The target was a Cupin 2 conserved barrel domain-containing protein from Actinomycetes.

Target sequence: MSGEHLTVQSRIVVSGVDADGKSTIVSDSDSVVRTAQPGFTVNELWQIDSLPAKVNSESTVGTEPVLDPPNGGLVVRIAVFPPDSEFDADAYAASLDAFHGSDSHGGAGDEQAAVWHETDTVDVVTIIEGELYAVTETGETLLKPGDTFVTRGVKHIWSNRTEKPVTLVATMVSGAR

Starting minibinder sequence: GEEAKEEARRLAREALEREKEVSKRLYRNPKRRRDYETLRGKLMNYLLRLFMKNGLPLTEVFAMMDEFDREVRA

In silico complex, binder last:
């Protein structure tokens, strides 16, 4: 069914310390920083601005999606990708024309999330549900629930060749070359 | 089928041709180099996703982009 990925929500439960110094649950909710687009749905879970982190620090996840983690830090997110068959080629082609007619540097975060590129990150990606091909310049491999793919700052793209959404968790760690 | 695959190839070539002159202007202006990289990324993504949707080899996209790069940067 088209657009099934758009409705995926991620629960996040956060621990802390109460006034008496005892361990407790300080929050239990759906993630509040969420982007649902035709090409993906992302639920931002946690961001650490620098390592080593103070164990009692708050997440620094902002109010808007940002692809790259902060320098020296990391971000954790749940991503959901629809089947490749749902790609609307005509709509995408039209968006390229609109880009030319604008004085602004327009670009949706969804295009950046799907763009074939290198990042200065180490990304640890584990499939939660569904299946996904990880495609590199010289090869590809199918990932199933429980499988982990580590991107070591290399060019790649995700391909969902099934008829249902794929859900994965990604931890993107700021890296150096 | 084969008809859908040939249409995908035609659309890819059309997009590359349509964007060539703008890409040249952006690339040649150092102040616009970031805009060039953005447009190129969108174009690459379009071709890759179009080929994936239609079961075409992605190596054709890489070859098409290599030729496009040579023309733009010449």
């Amino acid at each position: 069914m088209s657009g099934e990925h758009l409705t995926v929500q991620s629960r996040i439960v956060v621990s802390g310390v109460d006034a008496d110094g005892k361990s407790t649950i300080v929050s239990d909710s759906d993630s509040v920083v969420r982007t649902a687009q035709p090409g993906f749905t992302v639920n931002e879970l946690w961001q650490i601005d620098s390592l080593p982190a103070k164990v009692n620090s708050e997440s620094t996840v902002g109010t808007e999606p940002v692809l790259d983690p902060p320098n020296g830090g990391l971000v954790v997110r749940i991503a959901v990708f629809p089947p490749d068959s749902e790609f609307d080629a005509d709509a995408y082609a039209a968006s390229l024309d609109a880009f030319h007619g604008s004085d602004s540097h327009g670009g949706a975060g969804d295009e950046q999330a799907a763009v074939w590129h290198e990042t200065d990150t180490v990304d640890v990606v584990t499939i939660i549900e569904g299946e996904l091909y990880a495609v590199t310049e010289t090869g590809e491999t199918l990932l199933k629930p429980g499988d982990t793919f580590v991107t070591r700052g290399v060019k790649h793209i995700w391909s969902n060749r099934t008829e249902k959404p794929v859900t994965l968790v990604a931890t993107m760690v700021s890296g150096a070359r | 089928g084969e008809e859908a695959k040939e249409e995908a190839r035609r659309l890819a070539r059309e997009a590359l041709e349509r964007e060539k002159e703008v890409s040249k202007r952006l690339y040649r202006n150092p102040k616009r180099r970031r805009d060039y990289e953005t447009l190129r990324g969108k174009l690459m993504n379009y071709l890759l996703r179009l080929f994936m949707k239609n079961g075409l080899p992605l190596t054709e996209v890489f070859a098409m982009m290599d030729e496009f790069d040579r023309e733009v940067r010449a």

Every structure and binding outcome described here was computed, not measured.

## Mutant 1: L50A

L50, in binder helix 2, only grazed target F87 and A89. Given L50A, the binder was predicted to bind worse than the starting design, which remained the reference. No reliable pose emerged. Such light contact hardly explained the loss, so the leucine may have supported the binder's own fold.

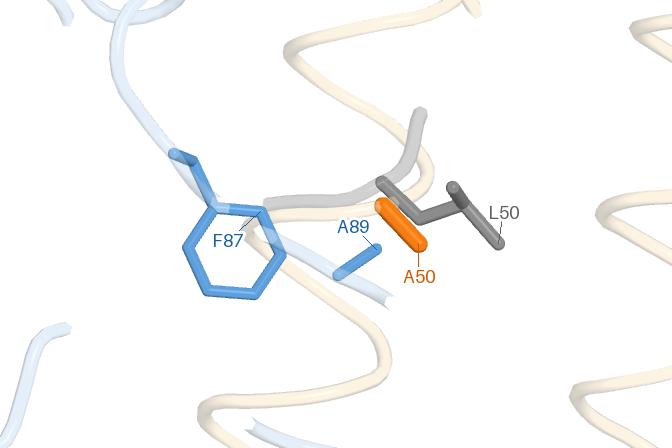
L50A beside target F87 and A89, with the old side chain gray, the new one orange and target residues blue. Each close-up shows one of several predicted models, with close polar atoms joined by dashes; only those that persist from model to model count as bonds in the text.

## Mutant 2: L48V

L48, also in binder helix 2, rested against target W116 and I157. Judged against the reference, L48V left predicted binding about the same and was not kept. Valine reached the same partners, suggesting that a slightly smaller hydrophobic group sufficed.

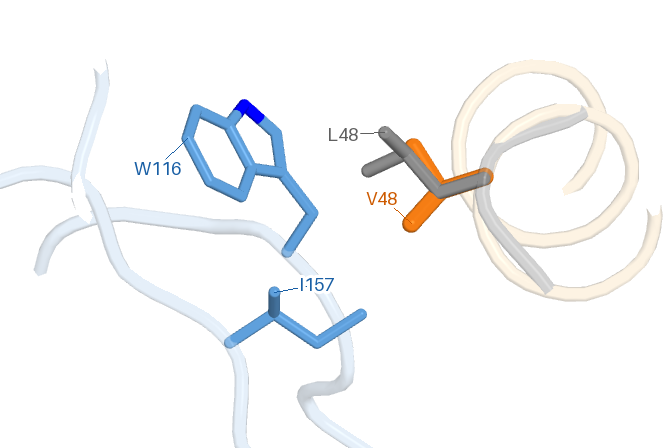
L48V with target W116 and I157.

## Mutant 3: M52E

Binder M52 lay against I157 and S159 on a target strand. The computed effect of M52E was far weaker target engagement. The mutant had no dependable pose, plausibly because a carboxylate was costly to strip of water beside the nonpolar I157.

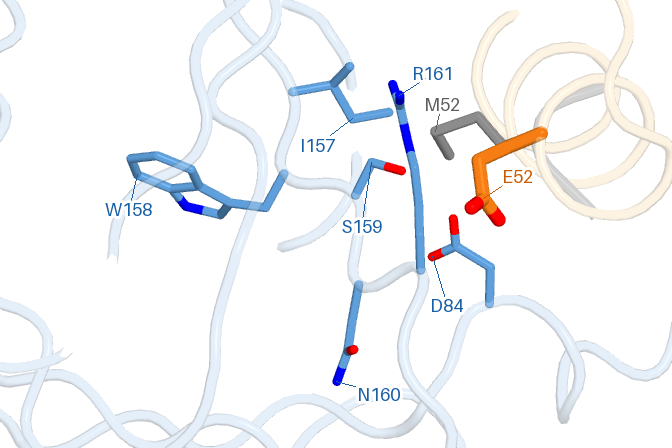
M52E, overlaid on the reference pose, near target I157, W158 and S159.

## Mutant 4: Y46K

Binder Y46 nestled among target F87, A89, Y92, A93 and L96. The Y46K mutant was predicted to be a far worse binder than the reference. It could not be placed with confidence. A flexible, charged chain was probably a poor substitute for a ring on this hydrophobic, mostly helical patch.

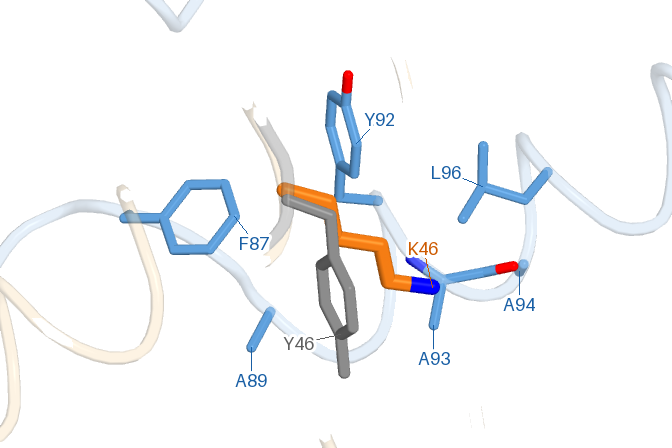
Y46K, overlaid on the reference pose, among target F87, A89, Y92, A93 and L96.

## Mutant 5: R18H+K42W+M52R

R18 in binder helix 1 formed a salt bridge with target D97. Binder K42 touched target L96 and F99 and had a backbone hydrogen bond to Y92, while M52 met target I157 and S159. With R18H+K42W+M52R, the binder was expected to bind far worse. Its pose was uncertain. Placing another charge at position 52 may have hurt, but the edits could not be separated.

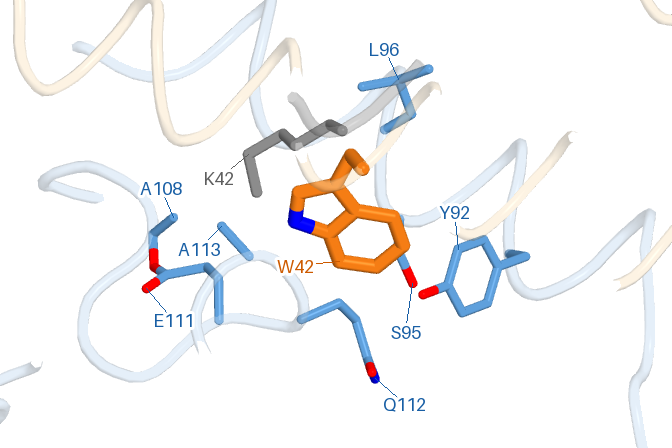
K42W near target Y92, S95, L96 and Q112.

## Mutant 6: N45Y

N45, midway along binder helix 2, hydrogen-bonded to target Y92 and lay against Y92, A114 and V115. Compared with the reference, N45Y improved predicted binding, and this mutant became the new reference.

Y45 still leaned on target Y92 but gave up the asparagine's other contacts, and the backbone hydrogen bond from binder K42 also disappeared. The contacts alone did not explain the gain, although a broad ring may have buried more nonpolar surface than the amide.

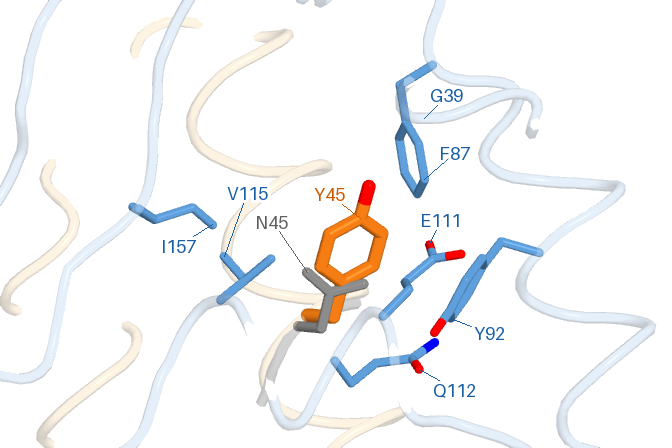
N45Y with target F87, Y92, V115 and I157.

## Mutant 7: R32K+L39K+F62Y

Binder loop residue R32 formed a salt bridge with target D103, L39 in helix 2 touched target F99, and F62 in helix 3 met target W116 and E137. R32K+L39K+F62Y sharply reduced modelled engagement. No trustworthy pose was found. Lysine beside the aromatic F99 was a possible cause, though it was never tested alone.

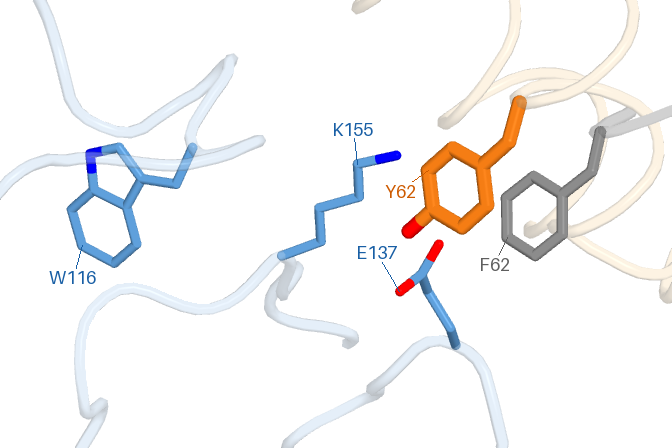
F62Y beside target W116, E137 and K155.

## Mutant 8: K42F+Y45Q+R49H

Binder K42 ran alongside target Y92, L96, F99 and Q112, with Y45 against target Y92 and R49 against target F87. The K42F+Y45Q+R49H mutant was computed to be a far poorer binder than the reference.

The new residues kept those partners, F42 adding target S95 and H49 adding target A89. However, the pose shifted: despite further new contacts, binder Y46 left target L96 and binder L48 left target W116. The rearranged interface may have fitted less well, with no single edit clearly responsible.

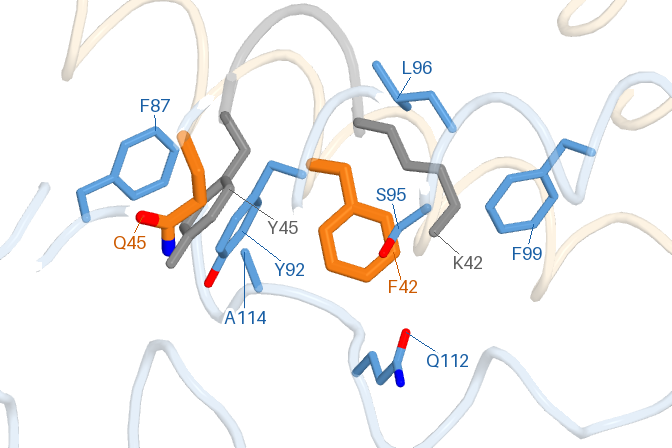
K42F+Y45Q among target F87, Y92, S95, L96 and F99.

## Mutant 9: Y45D

The ring of binder Y45 rested on target Y92. Given Y45D, the binder was predicted to bind worse. D45 touched Y92 and hydrogen-bonded to it, while binder Y46 lost target L96. The hydrogen bond apparently did not repay the exchange of a ring for a charge.

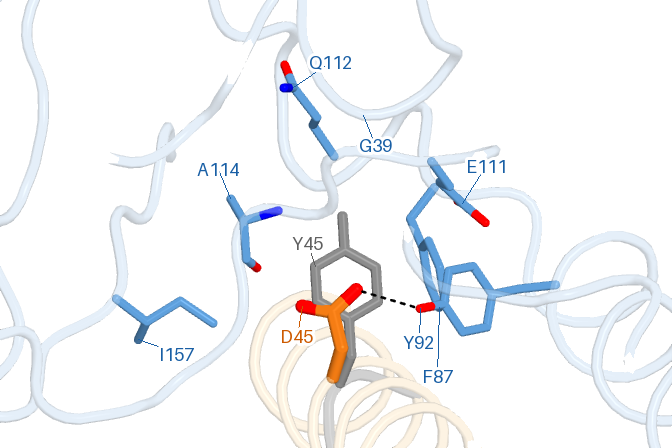
Y45D with target F87, Y92, A114 and I157.

## Mutant 10: R49N

Binder R49 lay against F87 in a target loop. Judged against the reference, R49N greatly diminished predicted binding. No convincing pose remained. Asparagine may have been too short to cover the ring as arginine had, and it also lacked the positive charge.

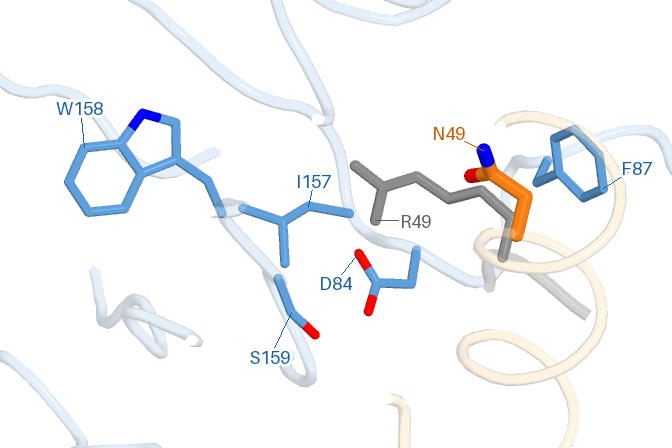
R49N near target D84, F87 and I157.

## Mutant 11: R34M+L39F+K42M

In binder helix 2, R34 brushed target H105 and G106, L39 touched target F99, and K42 met target Y92, L96, F99 and Q112. The predicted effect of R34M+L39F+K42M was a large drop in engagement. Without a reliable pose, the cause stayed unresolved, but greater hydrophobicity was evidently not enough.

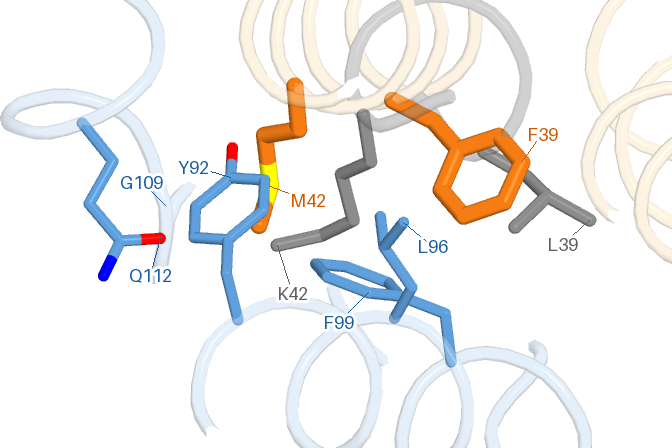
L39F+K42M with target Y92, L96, F99 and Q112.

## Mutant 12: E19Q+T38R+F62S

E19 in binder helix 1 touched and hydrogen-bonded to target H100, but sat near the like charge of target D97. Binder T38 met target F99, and binder F62 met target W116 and E137. The E19Q+T38R+F62S mutant was predicted to be a better binder and became the reference, carrying Y45 with it.

Q19 hydrogen-bonded to target D97 and H100 and touched L96. R38 retained F99 and hydrogen-bonded to the target backbone at G106 and G107, while S62 hydrogen-bonded to target W116 and E137. Nearby packing also changed, with binder Y45 gaining target F87 as binder Y46 lost F87 and L96. Relief of charge repulsion and the new hydrogen bonds could each have helped, but no edit was isolated.

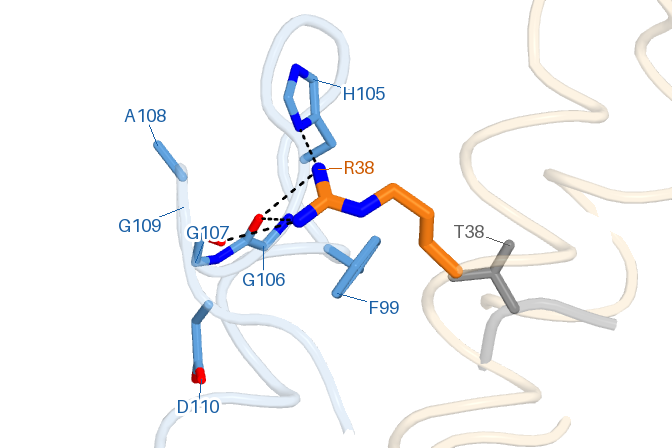
T38R beside target F99, H105, G106 and G107.

## Mutant 13: Y45N

Binder Y45 now sat among target F87, Y92, A114 and I157. With the reversion Y45N, the binder was expected to bind far worse. N45 touched only target V115, hydrogen-bonding to its backbone, and binder M52 lost target V135. Together with N45Y and Y45D, this suggested that the site favored a large ring over a small polar group.

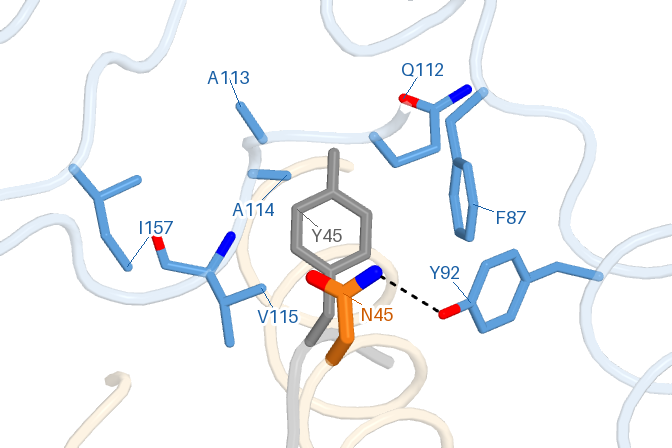
Y45N among target F87, Y92, A114, V115 and I157.

## Mutant 14: V22T+L39A+K42S

V22 in binder helix 1 touched target H100, and binder L39 met target L96 and F99. Binder K42 crossed target Y92, L96 and F99 and now formed a salt bridge with D110. Relative to the reference, V22T+L39A+K42S gave much weaker predicted binding.

T22 kept its partner, but A39 lost target L96, and S42 merely skimmed the surface, without the salt bridge. Shortening the helix 2 side chains probably left this patch poorly covered, though each edit's share was unknown.

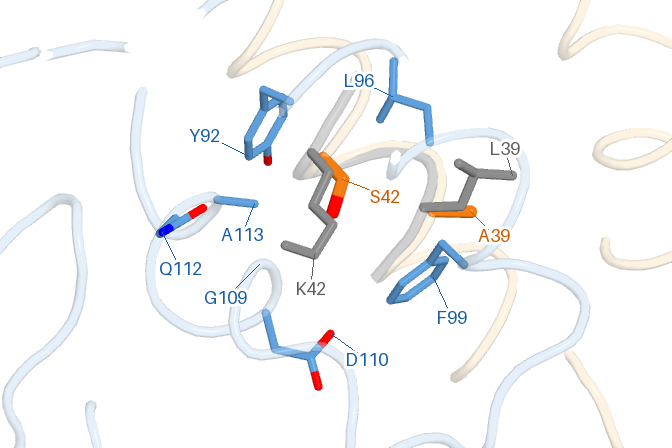
L39A+K42S near target Y92, L96, F99 and D110.

## Mutant 15: L58D

L58 in binder helix 3 rested on target W116. Computed engagement fell steeply with L58D. D58 still reached W116, but binder Y45, M52 and T59 lost target I157, V135 and E137, respectively. A carboxylate against the indole ring may have unsettled the surrounding packing.

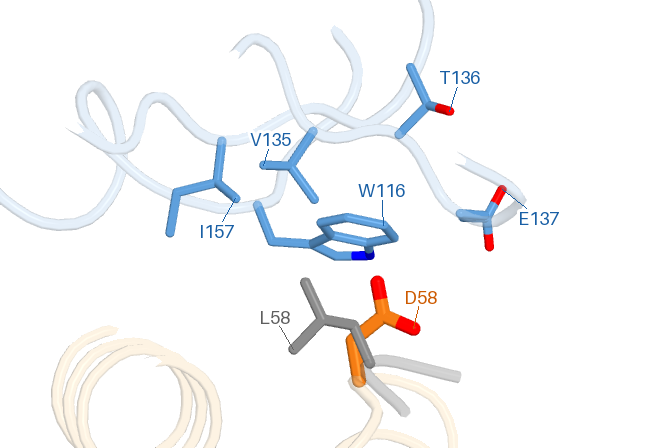
L58D with target W116, V135, E137 and I157.

## Mutant 16: K42L

Binder K42 combined packing against target Y92, L96 and F99 with its salt bridge to D110. The K42L mutant was modelled as a worse binder than the reference. Leucine preserved that packing and gained a backbone hydrogen bond to Y92, but the salt bridge vanished, and binder D35 lost target F99. Lysine's charged tip therefore seemed to contribute something that hydrocarbon could not.

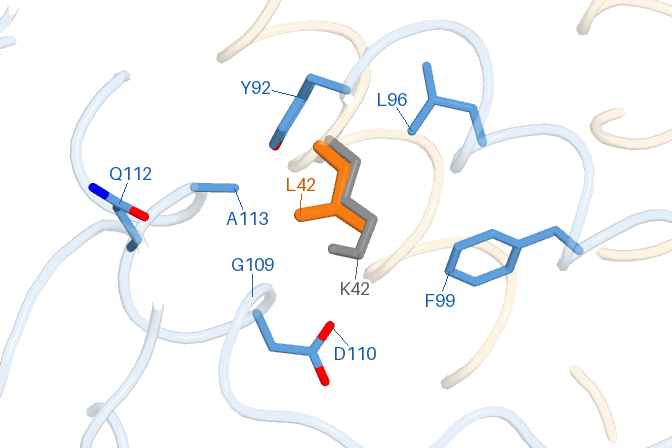
K42L beside target Y92, L96, F99 and D110.

## Mutant 17: R38H+K42N+R49W

Binder R38 engaged target F99 and the backbone of G106 and G107, while K42 met target Y92, L96, F99 and D110. Binder R49 lay on target F87 and held D84 through a salt bridge and a hydrogen bond to its backbone. Given R38H+K42N+R49W, the binder was predicted to bind far worse. No pose was well supported. Losing long cationic side chains near the target's aspartates was a plausible cause, but the edits were confounded.

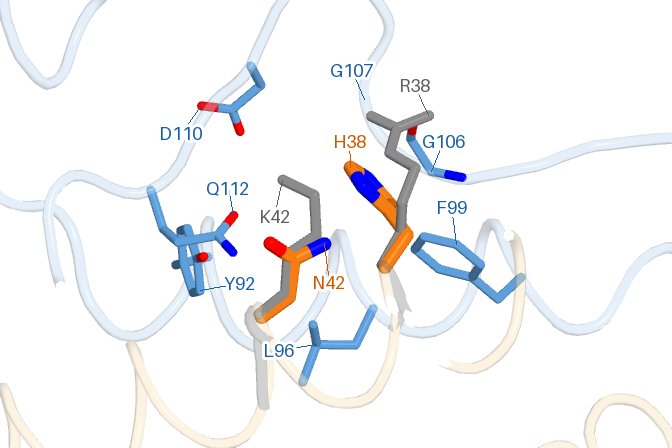
R38H+K42N, overlaid on the reference pose, near target Y92, F99, G106, G107 and D110.

## What the target wanted from a binder

The best design was mutant 12, which carried E19Q+T38R+N45Y+F62S and was predicted to bind far better than the starting design.

Final sequence: GEEAKEEARRLAREALERQKEVSKRLYRNPKRRRDYERLRGKLMYYLLRLFMKNGLPLTEVSAMMDEFDREVRA

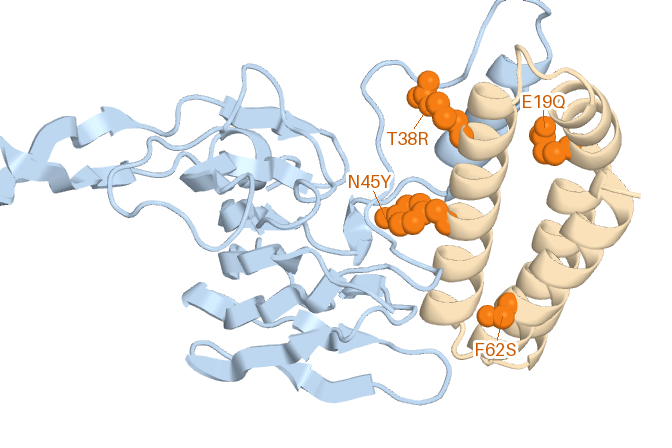
The whole final complex, with the target pale blue, the binder pale orange and side chains that differ from the start as orange spheres.

In the confidently modelled final complex, binder helix 2 carried most of the interface. The predictions favored tyrosines at binder positions 45 and 46 around target Y92, and nonpolar side chains at 48, 52 and 58 on the surface formed by target W116, V135 and I157, with valine tolerated at 48. They also favored long cationic residues at binder 42 and 49, which covered aromatic rings while reaching target D110 and D84. Binder Q19, R38 and S62 supplied hydrogen bonds around this core, although their predicted benefit was shown only as a set.

The predictions argued against putting charges at binder positions 45, 46, 52 or 58, trading the ring at 45 for a hydrogen bond, neutralizing K42 or R49, and trimming L50, however lightly it touched the target.